Ranking nanobody variants against phage protein GP46

The target is phage protein GP46: MDVLIDPTTADYAGQRITTLANAVYLRLKTPLGSYWADPTLGSRLHELQREKDLTRVYTLARQYAEQALVPLIEDGRAQRITVTATRLQPGRCLLHVSVVDQGGVEQIFTHHVKVA

The starting nanobody, numbered sequentially along its chain, is: QLQLVESGGGLVQAGGSLRLSCTASGRQDTMGWFRQGPGKEREFVARIFVDFKKEYYADSVKGRFTISRDNAKNTLYLQMNSLKSEDTAVYYCAASASTVNGNERAWDSWGKGTRVTVSS

Here is the predicted structure of the unmutated complex.
Amino acid sequence: MDVLIDPTTADYAGQRITTLANAVYLRLKTPLGSYWADPTLGSRLHELQREKDLTRVYTLARQYAEQALVPLIEDGRAQRITVTATRLQPGRCLLHVSVVDQGGVEQIFTHHVKVA
Amino acid sequence: QLQLVESGGGLVQAGGSLRLSCTASGRQDTMGWFRQGPGKEREFVARIFVDFKKEYYADSVKGRFTISRDNAKNTLYLQMNSLKSEDTAVYYCAASASTVNGNERAWDSWGKGTRVTVSS
Repeated sequence: MDVLIDPTTADYAGQRITTLANAVYLRLKTPLGSYWADPTLGSRLHELQREKDLTRVYTLARQYAEQALVPLIEDGRAQRITVTATRLQPGRCLLHVSVVDQGGVEQIFTHHVKVA
Repeated sequence: QLQLVESGGGLVQAGGSLRLSCTASGRQDTMGWFRQGPGKEREFVARIFVDFKKEYYADSVKGRFTISRDNAKNTLYLQMNSLKSEDTAVYYCAASASTVNGNERAWDSWGKGTRVTVSS
């Protein structure tokens, strides 16, 4: 059901915000390697559901999210990405994602991850 | 405050090799090298995303320079081979707590630099 949004059909400011939010969401939510058309799309976050080491799990969640979002740096949609991982509740990690685009505009996203 | 200390600069003949080191006082997510030649703006040379060892290079140094890191020692390296006179510059170690591109304004911390001179 996911379709590419044509960026030429929307207002520049509104489209940038919507397009970046969709890109962040898809890269964090999609299991890495699961999309045949682009096996590099996605994250390893789904692997954390069986982990028992609480400190290690939050470090891995941050690292896996950073790895999934690096292509936004590579293709020029972002110049700086900052990820922090915190405990929301038992078995739930909250990722805070800050993305600064090439124009210096910051957008903040949150993403929930099952970690035990 | 993060401290970055470069070493390994010096005088080298064209075609020669040199290895720069940068010792960091703490762990960062991105580390890299910039350089500033005489009368020029500081320019990106190479960066590495520390946790997953993804490396990026400026086109002018691809195939000649290699960035690497020893995580246990918090030490960043730049192996420079096939040096050219254009490589003469002060080389700066840089770091960021975030994942950053090659734009110097995206970086948080800077060393004082080490001078590399390539003679003909």

Every structure and binding outcome here comes from scoring predicted complexes, and none is measured.

Round 1 swaps K54→H in the binder's CDR2 loop, and the variant ranks lower than the starting design, which remains the baseline. K54 forms a salt bridge with E74 on the target's helix. Histidine offers only a hydrogen bond there, and binder Y56 also loses its hydrogen bond and packing with E74. A shorter, mostly uncharged side chain is probably a poorer partner for that carboxylate.

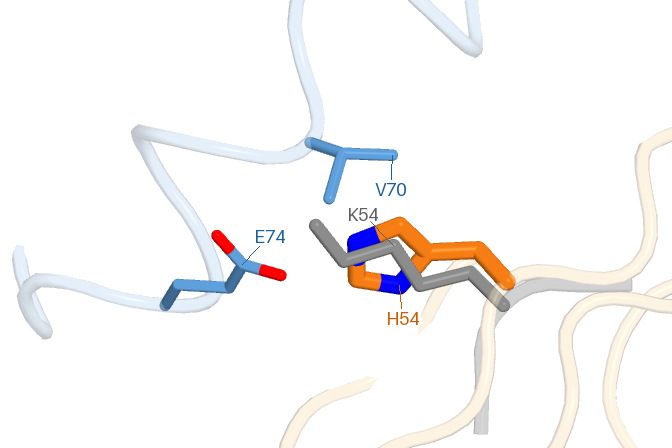
Binder K54→H beside target V70 and E74, with the old side chain in gray, the new one in orange and target residues in blue. In every panel, a dashed line is a polar contact in that particular model; the discussion ignores those that don't recur across predictions.

Round 2 tries D29→T in CDR1 and scores far above the baseline. The aspartate makes a salt bridge with target R62 but also sits close to the negative charge of target E66. Threonine hardly reaches either. Relief of that repulsion is a plausible reason, though the contacts don't explain so large a gain, especially as binder S98, A106 and D108 all lose polar links to target R80. T29 is carried forward.

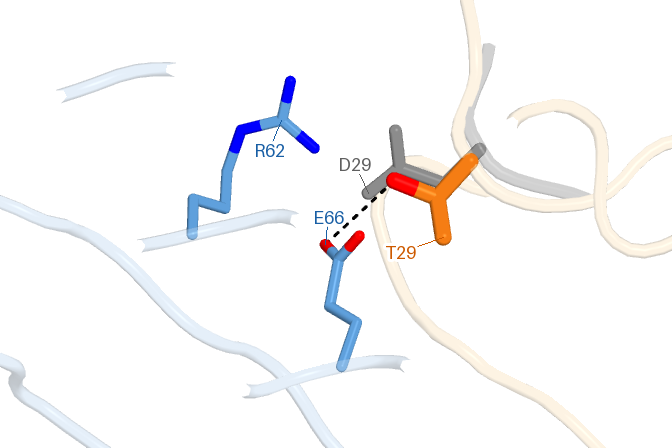
Binder D29→T with target R62 and E66.

In round 3, F52→L in CDR2 ranks about level with the baseline. Phenylalanine lies across E66, Q67 and V70 of the target helix, while leucine rests only against Q67. The ring's wider coverage seems to add little, and the baseline stays as it is.

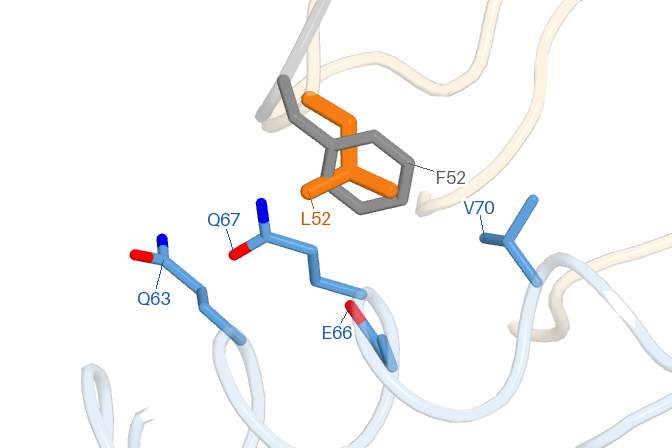
Binder F52→L with target Q63, E66, Q67 and V70.

Round 4 combines F52→L with A106→Y in CDR3, and the pair is predicted to bind more tightly. L52 now touches target Q67 and V70. Where alanine only grazes target Q79 and R80, Y106 hydrogen-bonds to Q79 and lies against the target's strand residues Q79, R80 and V100. Since F52→L alone makes no real difference, the tyrosine probably supplies the gain, with a ring to cover the strand surface and a hydroxyl suited to its polar side chains. Both swaps enter the baseline.

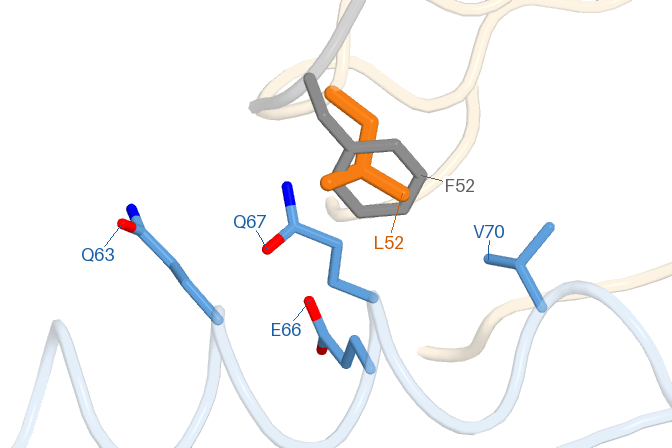
The binder's F52→L swap near target Q63, E66, Q67 and V70.

Round 5 changes the binder's own position 100, in CDR3, with V100→E. It scores far below the baseline. Both side chains lean on target R80, but glutamate forms no salt bridge with it in this model. Binder Y106 loses contact with target V100, while binder T99 gains a hydrogen bond to the backbone of target I81. The cost may come from partly burying a charge where a small hydrophobic group used to sit.

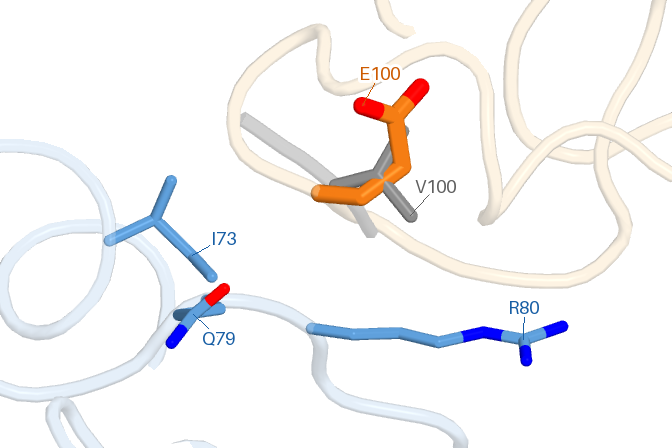
Binder V100→E with target I73, Q79 and R80.

Round 6 makes the neighboring swap T99→V, which leaves the ranking essentially unchanged. The main-chain hydrogen bond to target I81 survives, and valine adds some contact with target E66. Threonine and valine are nearly the same shape, so trading a hydroxyl for a methyl apparently matters little. The swap is not kept.

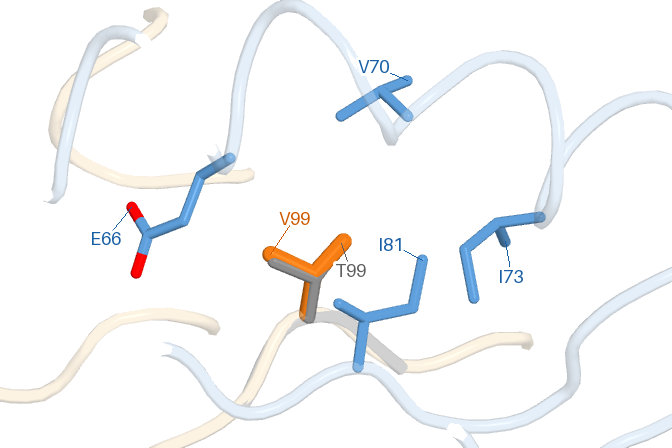
Binder T99→V with target E66, V70, I73 and I81.

With T99→L in round 7, the design ranks higher. Leucine keeps the backbone bond to target I81 and settles among E66, V70, I73 and I81, where the target's helix meets its strand. Around it, binder F49 reaches target I73, binder K54 touches target V70, and binder N103 hydrogen-bonds to target Q79, although binder Y56 lets go of target E74. Leucine's extra reach probably fills a largely hydrophobic groove that threonine and valine leave open. L99 joins the baseline.

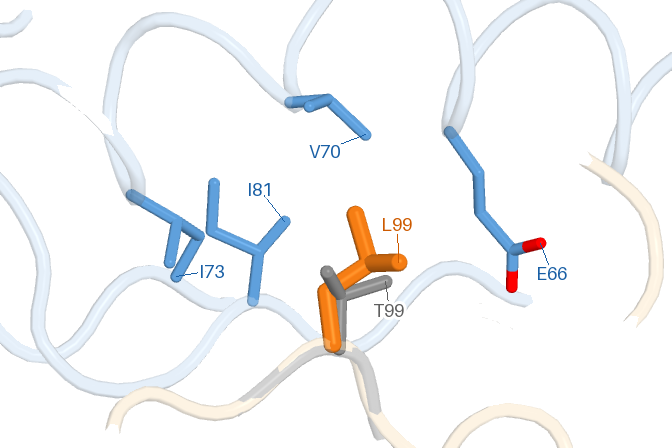
Binder T99→L with target E66, V70, I73 and I81.

Round 8 puts V100→W into the binder, and predicted binding is much weaker. Tryptophan still rests on target R80, but binder N101 loses its main-chain hydrogen bond to target Q79, and binder F49 and L99 both come away from target I73. New hydrogen bonds from binder T29 to target R62 and E66 don't compensate. The bulky indole may push CDR3 out of its fit along the strand.

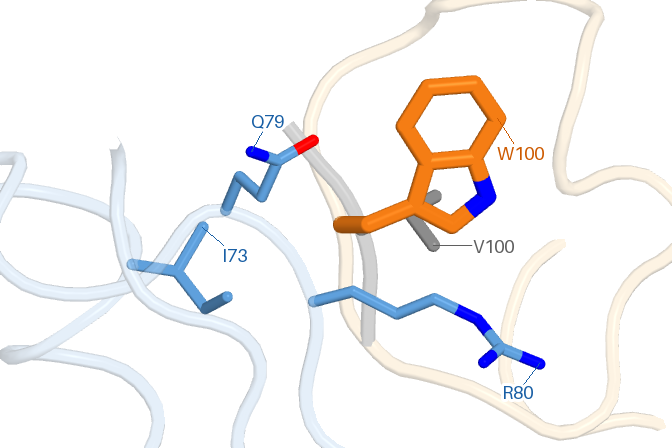
Binder V100→W with target I73, Q79 and R80.

Round 9 pairs F49→R in CDR2 with L99→F and ranks far lower than the baseline. R49 keeps contact with target V70 but not I73. F99 retains the backbone bond and touches target E66 and V70, yet no longer nestles against I73 or I81. Binder D51 also leaves target Q63, and binder K54 leaves target V70. A charge on the hydrophobic patch could hurt, as could a rigid ring in the groove, and this round cannot separate the two.

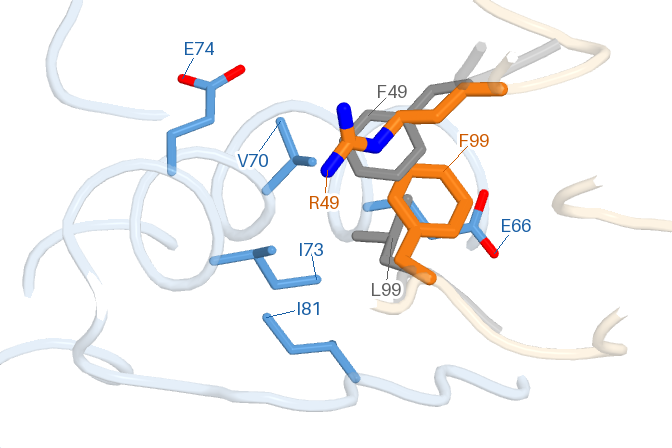
Binder L99→F and F49→R with target E66, V70, I73, E74 and I81.

The binder swap in round 10 is V100→Y, which scores far below the baseline. Contact with target R80 persists, and binder T29 gains a hydrogen bond to target E66. However, target Q79 loses its backbone bond and packing with binder N101, along with its hydrogen bond to binder N103. As with tryptophan, a large aromatic seems to disturb the strand pairing next door.

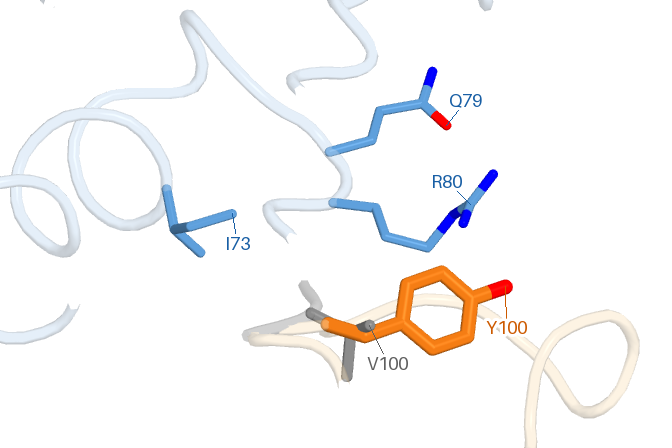
Binder V100→Y with target I73, Q79 and R80.

Round 11 tests L99→E, and the variant is predicted to bind more weakly. Glutamate keeps the backbone bond and still touches target E66 and V70, but it gives up the packing against I73 and I81 and brings its negative charge near E66. The supporting contacts that binder F49, K54 and N103 gained with leucine disappear, while binder Y56 returns to target E74. Charge repulsion and poorer hydrophobic filling probably both contribute.

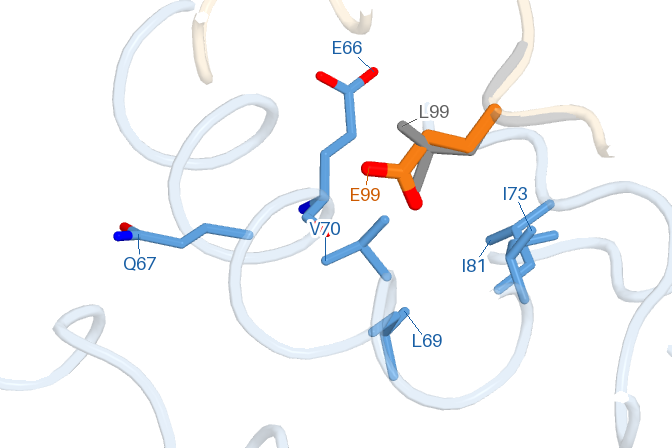
Binder L99→E with target E66, Q67, L69, V70, I73 and I81.

In round 12, L52→W scores about the same as the baseline. Tryptophan covers target E66 as well as the Q67 and V70 that leucine already touches. Together with the earlier phenylalanine comparison, this suggests that the position accepts hydrophobic side chains of quite different sizes without rewarding extra area. L52 stays.

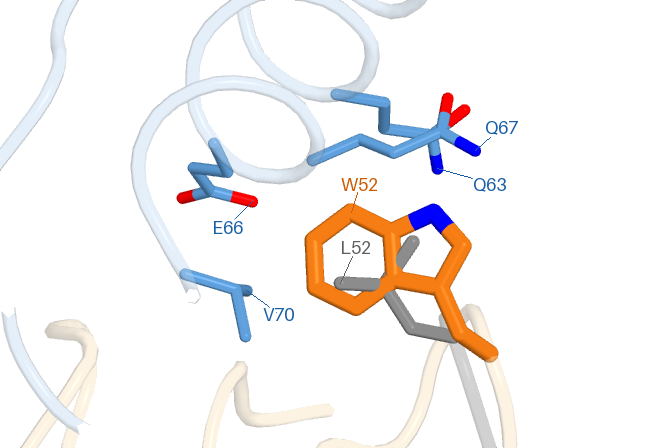
Binder L52→W with target Q63, E66, Q67 and V70.

Round 13 brings together R47→K, at the edge of CDR2, and L99→W. The result ranks far lower. In the baseline, R47 forms a salt bridge with target E74, whereas lysine merely brushes target I73. W99 keeps the backbone bond, touches target E66 and V70 and hydrogen-bonds to E66, but it lacks leucine's packing against I73 and I81. Binder D51 detaches from target R62 and Q63, while binder Y56 regains target E74. The lost E74 salt bridge, the oversized ring or both could be responsible.

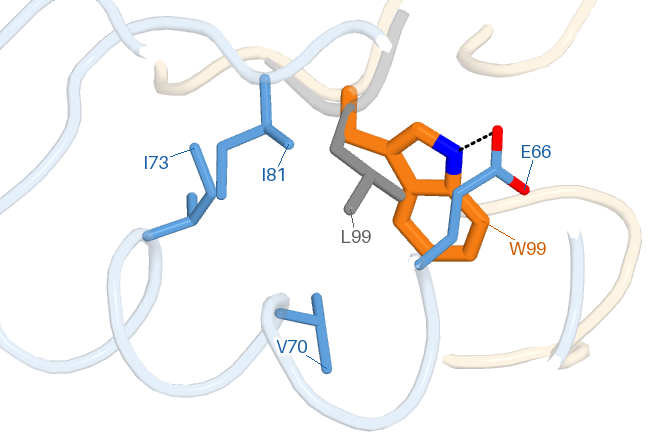
The binder's L99→W swap with target E66, V70, I73 and I81.

Round 14 swaps S98→Q in CDR3, and predicted binding weakens. Both residues sit against target R80 and T82, but only serine hydrogen-bonds to T82. Binder D51 again loses its links to target R62 and Q63. Serine's short side chain probably holds its hydroxyl at a distance that suits this strand, while glutamine's amide extends too far.

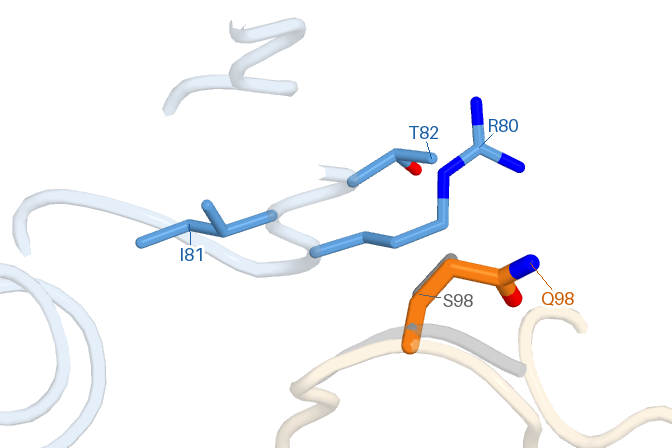
Binder S98→Q with target R80, I81 and T82.

For round 15, the binder takes L99→A and V100→E, and it scores far below the baseline. Alanine keeps only the backbone bond to target I81, leaving the groove unfilled. E100 does form a salt bridge with target R80 this time, and binder T29 and S98 gain hydrogen bonds. Against that, binder D51 loses its salt bridge to target R62, binder K54 its contact with target V70, and binder Y106 its hydrogen bond to target Q79. V100→E already fares badly alone on an earlier baseline, so alanine's share is unclear. The new salt bridge does not rescue the pair.

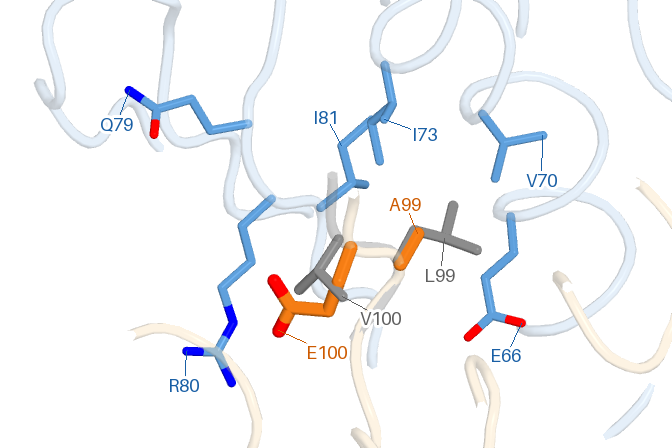
Binder L99→A and V100→E with target E66, V70, I73, Q79, R80 and I81.

Round 16 combines F49→T and D51→L, with no appreciable change in rank. Threonine only skims target V70, where phenylalanine covers V70 and I73. L51 still touches target Q63 but gives up the hydrogen bond to it and the salt bridge to target R62, while removing a negative charge near target E66. Binder Y56 regains target E74, as binder K54 and N103 lose target V70 and Q79, respectively. Gains and losses may cancel, or neither swap may matter much. Neither is kept.

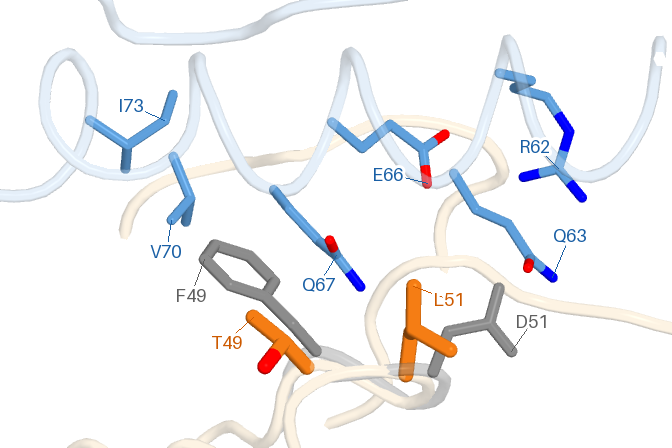
Binder D51→L and F49→T with target R62, Q63, E66, Q67, V70 and I73.

Round 17 tries D51→H, which ranks on a par with the baseline. Histidine lies against target Q63 and E66 and hydrogen-bonds to the backbone of Q63, while binder F49 slips off target I73. Aspartate's attraction to target R62 may be largely offset by its closeness to E66, which would make it easy to replace. D51 stays.

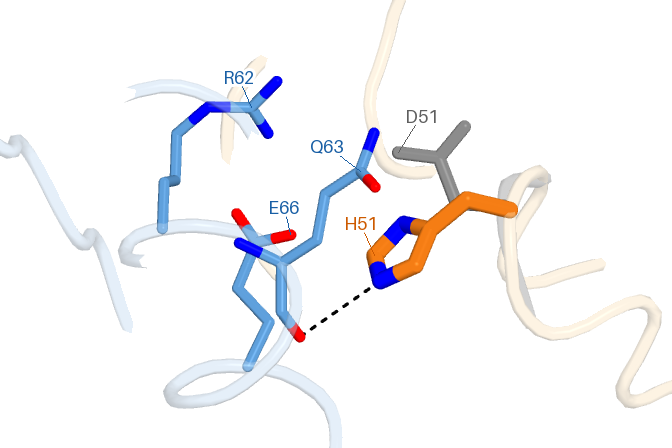
Binder D51→H with target R62, Q63 and E66.

The best design overall is the one from round 7, carrying D29→T, F52→L, T99→L and A106→Y. It ranks far higher than the start, and its interface is predicted with confidence.

Its sequence is: QLQLVESGGGLVQAGGSLRLSCTASGRQTTMGWFRQGPGKEREFVARIFVDLKKEYYADSVKGRFTISRDNAKNTLYLQMNSLKSEDTAVYYCAASASLVNGNERYWDSWGKGTRVTVSS

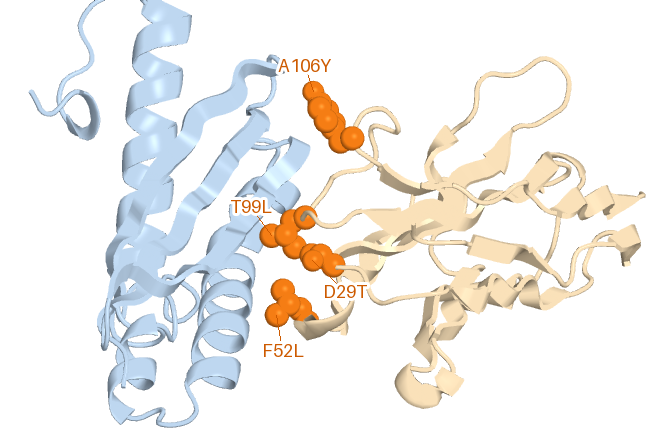
The whole final complex, with the target in pale blue, the binder in pale orange and the side chains that differ from the start as orange spheres.

Against GP46, the predictions favor a CDR3 that pairs its backbone with target Q79 and I81 and fills the groove beside the helix. Binder position 99 does best with leucine, which reaches target V70, I73 and I81. Shorter or acidic residues do less well, and aromatics there appear only in poorly ranked double swaps. Binder position 100 favors compact valine, so avoid glutamate and large rings. A small hydrogen-bonding serine suits binder position 98, and tyrosine at 106 covers target Q79 and R80.

Along the helix, the models favor keeping positive charge near target E74, from binder K54 and possibly R47. They also prefer neutral threonine to aspartate at binder position 29 near target E66, even at the price of a salt bridge. Binder F49 covers target V70 and I73, though its contribution is never isolated. Binder positions 51 and 52 look the most forgiving, with 51 tolerating the loss of its charge and 52 accepting leucine, phenylalanine or tryptophan.